# Mutations in an antibody Fv modelled against a Kluyveromyces glutaredoxin-like protein

The target is a glutaredoxin-like protein from Kluyveromyces, or possibly one domain of it.

Target sequence: MFRNIRKFHSSKILYNISDVQLTLFSKQQCGLCDTAKSVMDQVLQKPDFKDCKYKVVDIMDPENKQWFDKYCFDVPVLHAHNIDNASEGKVEKLFHRFDEKKVQDLVVKIK

The binder is an antibody Fv with a heavy chain (HC) and a light chain (LC), each numbered sequentially.

Starting design: VH: DVQLQQSGAELVRPGASVKLSCKASGYIFTDYAIHWVKQTPVHGLEWIGAIFPDTGEQAYSQKFKGKATKTADKSSSTAYMELRSLTSEDSAVYYCTIYYIYDGGLNYWGQGTLVTVSS VL: DIVMTQSPKSMSMSVGERVTLSCKASENLYDKLSWYQQKPEQSPKLLIYGISSRHTGVPDRFTGSGSATDFTLTLSSVQAEDLADYYCGQSIDSQLTFGAGTKLELK

Co-folded model of the target and the binder:
């Protein structure tokens, strides 16, 4: 994790965005899920967030039974956590409706 | 308008089974899960479980697993719940309701079906 | 299971009074807290979802607030048609539980 050297008048703590895992839980035929995917695409195009790790989980896939059991009434759900610490108490979450600002605020909370 | 029309009151004997129905209209039946809720004066509102009509996937309250069997018929837009091995503790009003994900709550309720189990 | 504790069990109020109902959860609910109204001889109906969002047609005298485990339903000025039982409910991990309810009566 490197500081921005061009701002040498002051130090600021930079979070290592590449250490943030974002996971979107979704399903087919879900309008809010489609909106959430679009929001994620827009956030991840921005320079400050483009290096976040991102995956989409289809809760209706049989291999994802645990996530169906947990989130079948809640999708879309967004998880954010540090890739080195996925313990449940360290996972930040957004439910249902979220915009780019909410996602960005979520990411900056990690660590 | 979203409507959930439930079957009429039932008077049944202990040990019997009863099958309750919930006919949906005013929305695409396969878009939302049908939930079932029991209401008694003693225990208040108790969630029984839900079924997703599109896939047949179900969620259950552990308390009611084995007591209630849920089904859905896409062609008639009707959900069913069968209660078996009835006892006086099963006497209640039973509601069907939908969880509209965009609202995050149980936002449309049927009128309720009174089940009375008499010895 | 997440336990939902409502208080008071009942209260008697005059029209125009401000009413505050409490709901406490045994675990963090995030935004998965809803309030329901049930009038005599009627089905429950959704009032508030996501802690503070009013369902369609709910008068703005109803306000939901709170976070984590402590939640409040406030009526800014009670009306006669507000006589009902009020329930909080949660839906964490796709498992729903309800409080025991608060009965609101007019004097």
């Amino acid at each position: 994790m490197f500081r921005n050297i061009r701002k040498f008048h002051s130090s600021k703590i930079l979070y290592n965005i590449s250490d943030v895992q974002l996971t979107l839980f979704s399903k087919q035929q879900c309008g809010l899920c489609d909106t959430a995917k679009s929001v994620m695409d827009q956030v991840l195009q921005k320079p400050d967030f483009k290096d976040c790790k991102y995956k989409v989980v289809d809760i209706m896939d049989p291999e994802n039974k645990q996530w169906f059991d947990k989130y079948c009434f809640d999708v879309p759900v967004l998880h954010a956590h540090n890739i080195d610490n996925a313990s449940e108490g360290k996972v930040e979450k957004l439910f249902h409706r979220f915009d780019e600002k909410k996602v960005q605020d979520l990411v900056v909370k990690i660590k | 308008d979203v409507q959930l029309q439930q079957s009429g009151a039932e008077l049944v004997r202990p040990g019997a089974s009863v099958k309750l129905s919930c006919k949906a209209s005013g929305y695409i039946f396969t878009d939302y899960a049908i939930h079932w809720v029991k209401q008694t004066p003693v225990h208040g509102l108790e969630w029984i479980g839900a079924i997703f009509p599109d896939t047949g996937e179900q969620a259950y309250s552990q308390k009611f697993k084995g007591k209630a069997t849920k089904t859905a018929d896409k062609s008639s837009s009707t959900a069913y719940m069968e209660l078996r091995s009835l006892t006086s503790e099963d006497s209640a009003v039973y509601y069907c309701t939908i969880y509209y994900i965009y609202d995050g709550g149980l936002n449309y309720w049927g009128q309720g079906t009174l089940v009375t189990v008499s010895s | 299971d997440i336990v939902m504790t409502q208080s008071p069990k009942s209260m008697s109020m005059s029209v125009g009074e401000r009413v505050t109902l409490s709901c406490k959860a045994s675990e963090n609910l995030y935004d998965k807290l809803s309030w329901y109204q049930q009038k005599p001889e009627q089905s429950p109906k959704l009032l508030i979802y996501g802690i503070s969002s009013r369902h369609t047609g709910v008068p703005d005298r109803f306000t939901g607030s709170g976070s984590a485990t402590d939640f409040t339903l406030t009526l800014s000025s009670v009306q006669a048609e507000d006589l009902a039982d009020y329930y909080c409910g949660q839906s964490i991990d796709s498992q729903l539980t309800f409080g025991a309810g608060t009965k609101l009566e007019l004097k």

The target site comprises helical residues Leu32 and Phe68 to Tyr71, strand residues Lys93 and Phe95, and loop residues Gln29, Cys72 to Asp74, His96 and Arg97.

Every structure and effect reported here is computed, not measured. Each variant is made from, and compared with, the best design so far, called the reference. The first reference is the starting design, which cannot be placed reliably on the target.

## HC E57L/D103E and LC D31F

The predicted outcome for engagement of the target is essentially no change. The variant does adopt a pose, with HC Leu57 in CDR-H2 against target Met60 and Phe68, and LC Phe31 in CDR-L1 against target Phe95 and His96. HC Glu103 in CDR-H3 makes no lasting contact. The new nonpolar contacts bring no clear gain, and the starting design remains the reference.

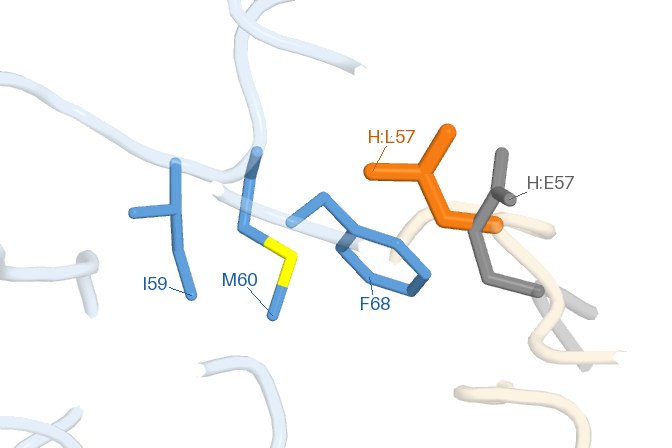
HC E57L near target Ile59, Met60 and Phe68, with the old side chain in gray, the new one in orange and target residues in blue. The close-ups each come from a single predicted structure, whose polar contacts are dashed; the discussion ignores those that don't recur across predictions.

## LC D31E/L96I

When this pair is modelled, the complex is largely unaffected. Both mutations are conservative, keeping an acid in CDR-L1 and an aliphatic side chain in CDR-L3. The pose is uncertain before and after, and neither is kept.

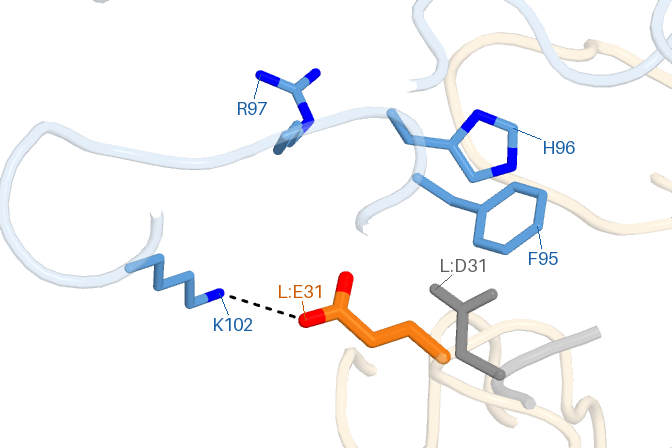
LC D31E near target Phe95, His96, Arg97 and Lys102.

## HC E57L/Q58N/Y102A

The predicted effect on binding is favorable. The Fv now has a defined pose, in which HC Leu57 rests on target Met60 and Phe68, HC Asn58 grazes target Phe68, and HC Ala102 in CDR-H3 grazes target Leu32. Removing a bulky tyrosine may let the loop approach, but no mutation is isolated, and E57L brought no gain with its earlier partners. This variant becomes the reference.

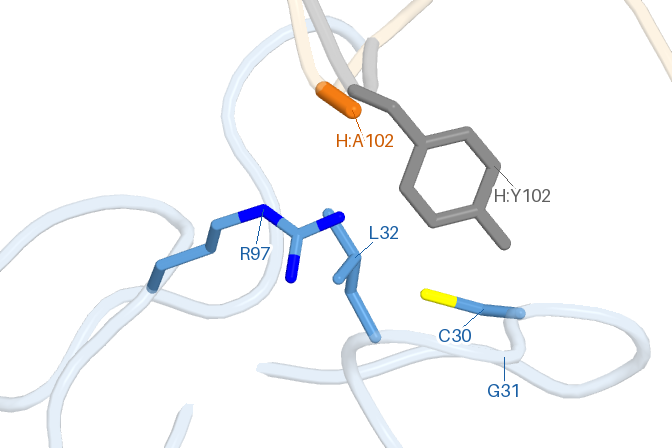
HC Y102A near target Cys30, Gly31, Leu32 and Arg97.

## HC D31F and LC D31F

For predicted binding, this pair is beneficial. In CDR-H1, HC Asp31 has no lasting contact, whereas Phe31 lies against target Gln29, which also gains a hydrogen bond from HC Thr30. LC Asp31 only brushes target Phe95, whereas Phe31 covers both Phe95 and His96.

Rings plausibly suit these surfaces better than short carboxylates, which are costly to bury. The gain comes although LC Tyr30 leaves target Phe95 and LC Lys32 loses its hydrogen bond to target His96. Both mutations are carried forward.

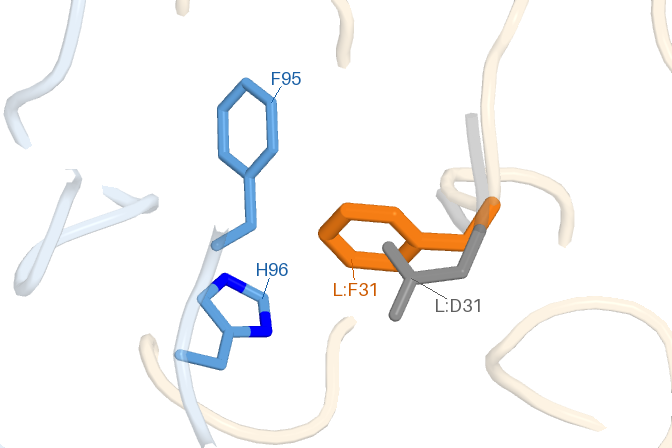
LC D31F near target Phe95 and His96.

## HC A59Q/D103L and LC F31L

The predicted affinity of this variant comes out behind the reference. HC Gln59 in CDR-H2 keeps the alanine's contact with target Phe73, reaches Cys72 and hydrogen bonds to the Asp69 backbone. LC Lys32 also regains its bond to target His96. However, LC Leu31 loses the ring's packing on target Phe95 and His96, and HC Leu103 loses the aspartate's light contact with target His96 and Arg97. These losses may outweigh the additions, and the variant is dropped.

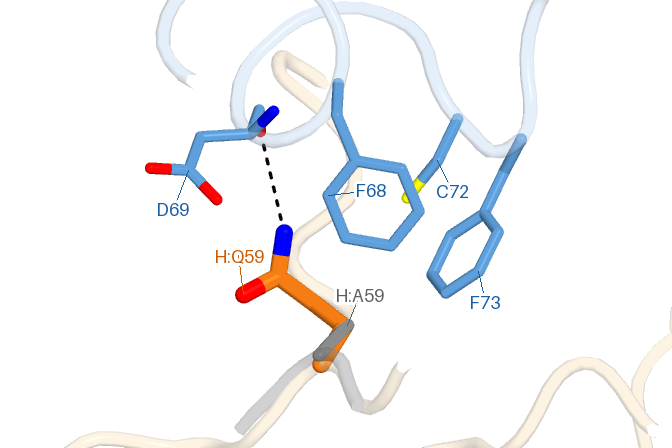
HC A59Q near target Phe68, Asp69, Cys72 and Phe73.

## HC L57Q/A59Y and LC S94K

The modelled effect on binding, judged against the reference, is a large reduction, and no reliable pose remains. In the reference, LC Ser94 in CDR-L3 hydrogen bonds to the backbone of target Lys70, Cys72 and Phe73. It and HC Ala59 both sit against the Phe73 side of the site, where lysine and tyrosine may not fit. Glutamine also makes HC position 57 polar beside target Met60 and Phe68. None is kept.

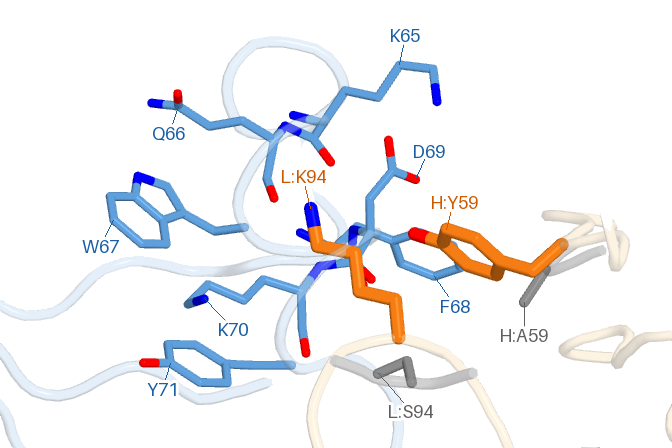
LC S94K and HC A59Y, laid onto the earlier design's pose, near target Lys65 to Tyr71.

## HC T30Y/L57Y/A102T

The predicted outcome for engagement is a large loss, with the Fv no longer placed reliably. The mutations replace HC Thr30, which hydrogen bonds to target Gln29, HC Leu57, which lies on target Met60 and Phe68, and HC Ala102, which skims target Leu32, His96 and Arg97. All three side chains grow, so crowding is plausible, though its source is unresolved. The reference stands.

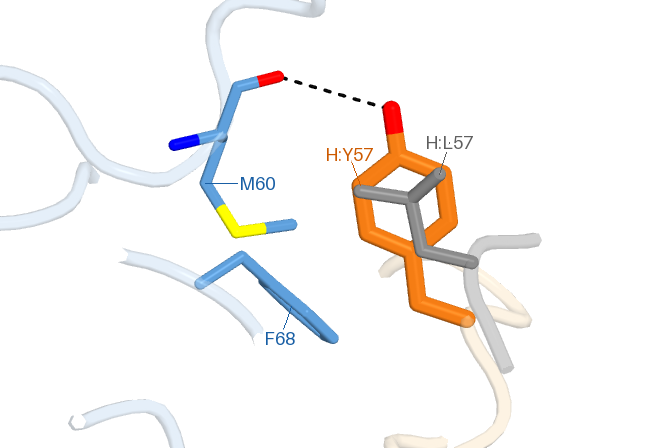
HC L57Y near target Met60 and Phe68.

## HC T30K and LC K32R/D93E

When these mutations are modelled, the stability of the complex is about the same. LC Glu93 in CDR-L3 preserves the aspartate's salt bridge to target Lys70 and adds a backbone hydrogen bond to target Asp74. LC Arg32 trades the lysine's salt bridge to target Asp74 and packing on Phe95 for contact and a hydrogen bond with His96. HC Lys30 loses the bond to target Gln29.

Elsewhere, HC Tyr99 and Ala102 gain hydrogen bonds to target Phe73 and Arg97, respectively, and LC Tyr30 replaces LC Phe31 on target Phe95. The exchanges appear to cancel, and none is retained.

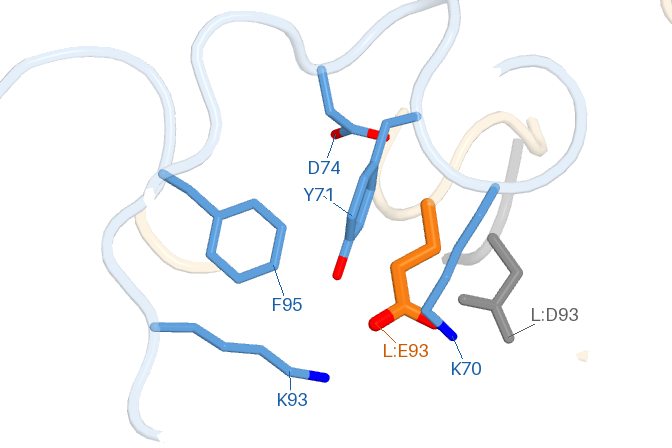
LC D93E near target Lys70, Tyr71, Asp74, Lys93 and Phe95.

## HC A59M and LC S94R

The predicted effect on binding is strongly detrimental, leaving the pose undetermined. Two small residues bordering target Phe73 again become long ones. Arginine probably cannot reproduce the short hydrogen bonds from LC Ser94 to the target backbone, although HC Met59 may contribute. The pair is discarded.

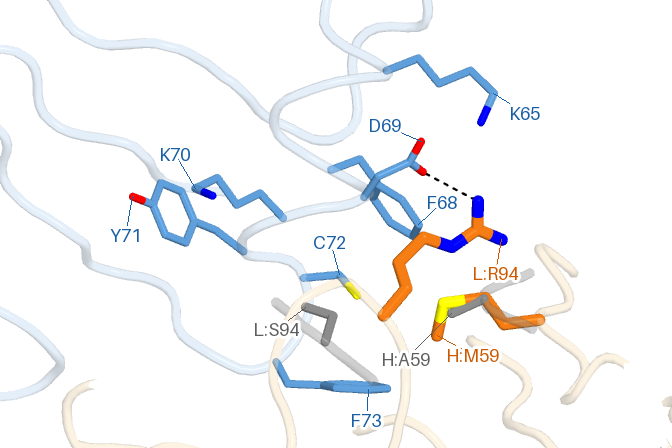
LC S94R and HC A59M near target Lys65 and Phe68 to Phe73.

## HC F52M/I101L and LC K32Q

For predicted binding, this combination is very harmful, and no dependable pose emerges. In the reference, HC Phe52 in CDR-H2 spans target Met60, Phe68, Cys72 and Phe73, a patch that a flexible methionine may fill less well. LC Gln32 lacks the charge for the lysine's salt bridge to target Asp74. HC Ile101 has no persistent contact to lose, making the other two mutations likelier causes. None is carried forward.

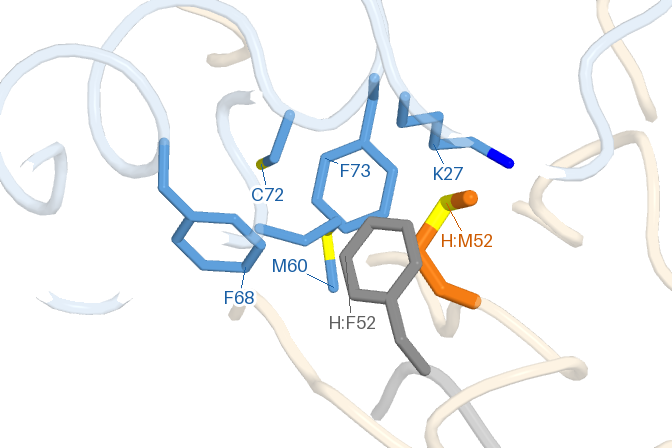
HC F52M near target Lys27, Met60, Phe68, Cys72 and Phe73.

## HC F31M and LC S94Y

The predicted affinity comes out far behind the reference, with no settled pose. HC F31M removes the ring beside target Gln29, and LC S94Y puts a ring where serine meets the target backbone. Tyrosine retains a hydroxyl but holds it much farther out. Because HC Ala59 is unchanged here, the result strengthens the inference that LC position 94 needs to be small. The reference is retained.

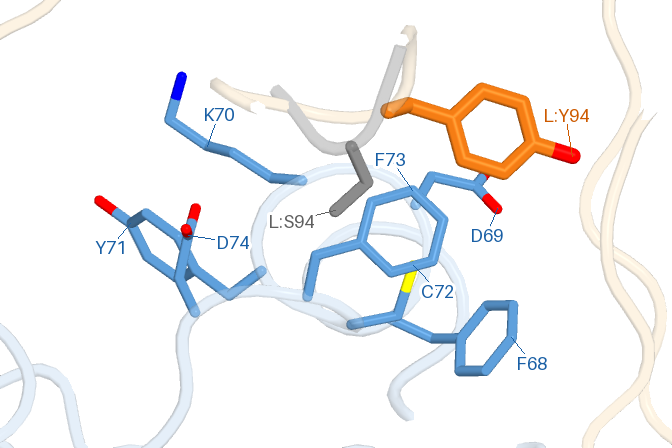
LC S94Y near target Phe68 to Asp74.

## HC Y99F/G104S

The modelled effect on binding, relative to the reference, is an improvement. Neither original CDR-H3 residue has a lasting target contact. HC Phe99 now just reaches target Phe73, while HC Ser104 remains out of contact. The contacts do not explain the gain, which might reflect a less polar pocket or a stiffer loop. This variant becomes the reference.

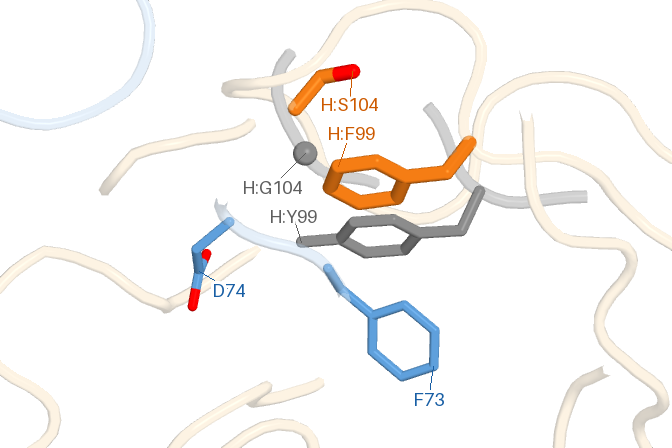
HC Y99F/G104S near target Phe73 and Asp74.

## HC I28T/I101G and LC I92V

The predicted outcome for engagement is little or no change. These positions, in CDR-H1, CDR-H3 and CDR-L3, have no consistent target contact before or after, which may be why smaller side chains are tolerated. The mutations are not kept.

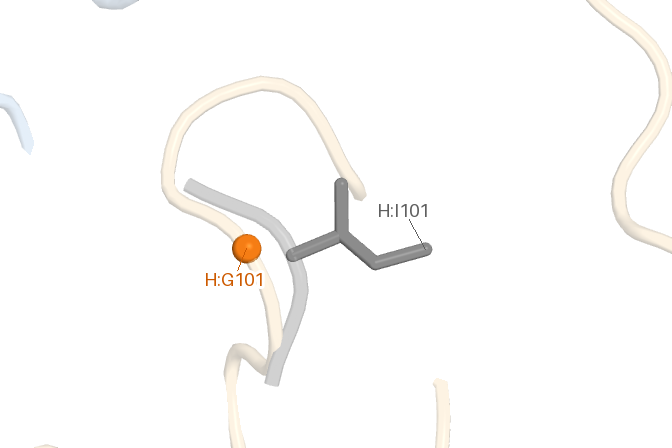
HC I101G, with no target residue close enough to be drawn.

## HC L57E and LC D93Y/L96F

When this set is modelled, the complex is stabilized. LC Tyr93 gives up the aspartate's salt bridge to target Lys70 and instead packs against target Lys70, Tyr71 and Phe95. It also hydrogen bonds to target Lys93 and, through its backbone, to target Asp74. A polar-tipped ring seems well suited to this mix of aromatics and lysines. LC Phe96 contacts target Phe73, as the leucine does, and HC Glu57, the starting residue, keeps target Phe68 but loses Met60.

LC Tyr30 gains packing on target Lys93 and Phe95, and LC Lys32 bonds to target His96, while HC Thr30 and Phe31 release target Gln29. Contact thus shifts toward the LC, though no single mutation can be credited. All three are carried forward.

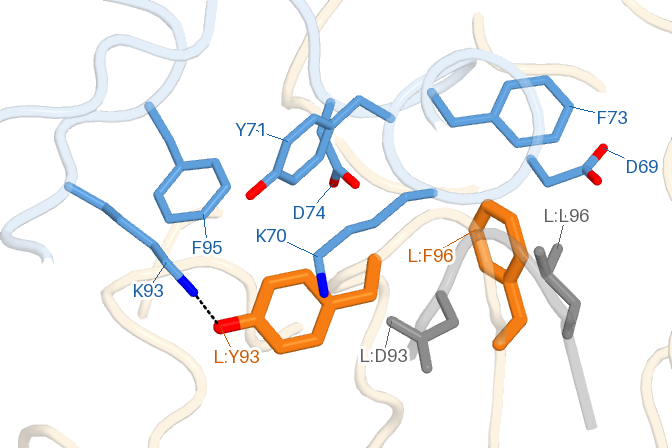
LC D93Y/L96F near target Asp69, Lys70, Tyr71, Phe73, Asp74, Lys93 and Phe95.

## HC A50S/I101G and LC Y93D

The predicted effect on binding is severely detrimental, and the pose becomes uncertain. LC Y93D removes the ring linking target Lys70, Tyr71 and Phe95. HC A50S, in CDR-H2, adds a hydroxyl where alanine meets the nonpolar target Phe73. HC position 101 has no contact in the reference, and glycine there was tolerated earlier. The variant is dropped.

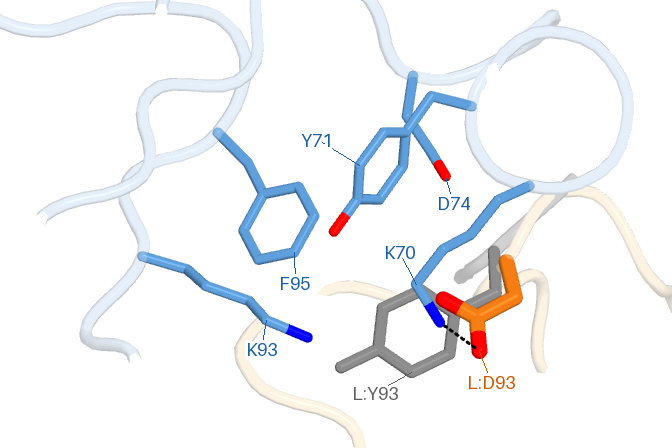
LC Y93D near target Lys70, Tyr71, Asp74, Lys93 and Phe95.

## HC A59L and LC F31Y/S94R

For predicted binding, these mutations are very harmful, and the Fv has no reliable placement. In this reference, LC Ser94 hydrogen bonds along the target backbone from Lys70 to Phe73 and also to Asp74, a close network that arginine would probably disrupt. HC Leu59 adds bulk beside target Phe73, and LC Tyr31 adds a hydroxyl to the ring on target Phe95 and His96. Their separate effects are unknown, and none is kept.

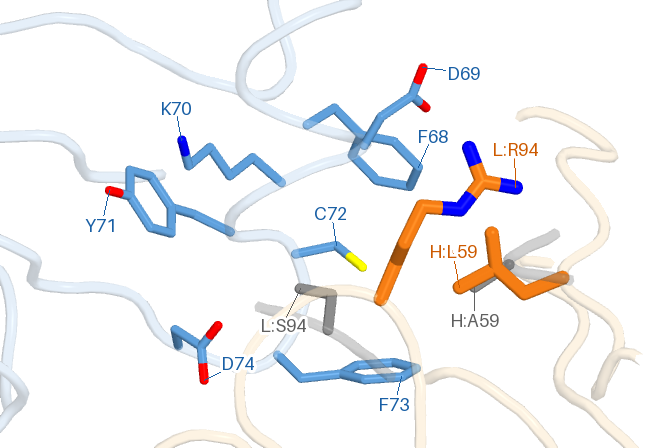
LC S94R and HC A59L near target Phe68 to Asp74.

## HC A50S and LC Y93D

The predicted affinity comes out far behind the reference, again without a defined pose. The pair therefore causes a large loss even without HC I101G. Earlier references tolerate LC Asp93, so either the tyrosine's packing matters more in this background or HC Ser50 is poorly accommodated against target Phe73, or both. The reference is unchanged.

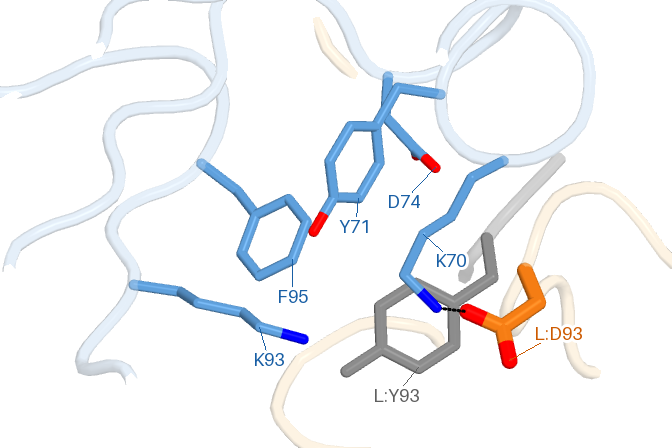
LC Y93D beside target Lys70, Tyr71, Asp74, Lys93 and Phe95.

## Final design and preferences of the target

The best design overall carries HC D31F/Q58N/Y99F/Y102A/G104S and LC D31F/D93Y/L96F. Its predicted binding is far better than that of the starting design, and its interface is modelled with moderate confidence.

Final design: VH: DVQLQQSGAELVRPGASVKLSCKASGYIFTFYAIHWVKQTPVHGLEWIGAIFPDTGENAYSQKFKGKATKTADKSSSTAYMELRSLTSEDSAVYYCTIFYIADSGLNYWGQGTLVTVSS VL: DIVMTQSPKSMSMSVGERVTLSCKASENLYFKLSWYQQKPEQSPKLLIYGISSRHTGVPDRFTGSGSATDFTLTLSSVQAEDLADYYCGQSIYSQFTFGAGTKLELK

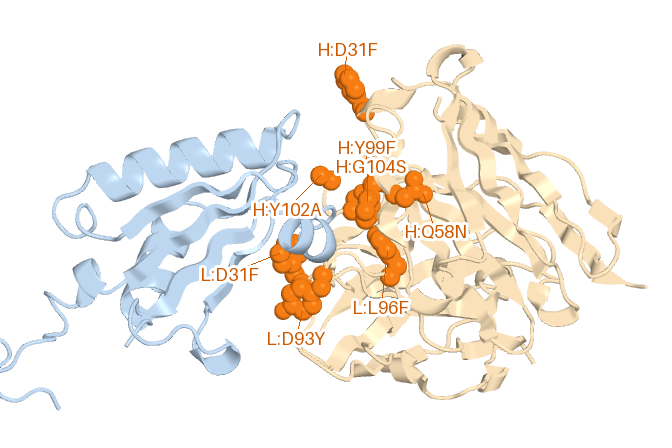
The whole final complex, with the target in pale blue, the binder in pale orange and side chains that differ from the start as orange spheres.

The predictions favor enclosing target Phe73 with small HC alanines at 33, 50 and 59 and the rings of HC His35, HC Phe52 and LC Phe96. Beside this pocket, they favor serine at LC 94, small enough to hydrogen bond along the target's Lys70 to Asp74 stretch. Aromatic LC Tyr30, Phe31 and Tyr93 cover the surface around target Phe95. Complementary charges complete the modelled interface, pairing LC Lys32 with target Asp74 and HC Asp103 with target Arg97. HC position 57 accepts either leucine or glutamate against target Phe68.

Although every variant combines mutations, the predictions most consistently disfavor a large residue at LC 94, and they also weigh against bulk at HC 59. More tentatively, they argue against a polar side chain at HC 50, neutralizing LC Lys32, and removing the rings at HC 52, LC 31 or LC 93.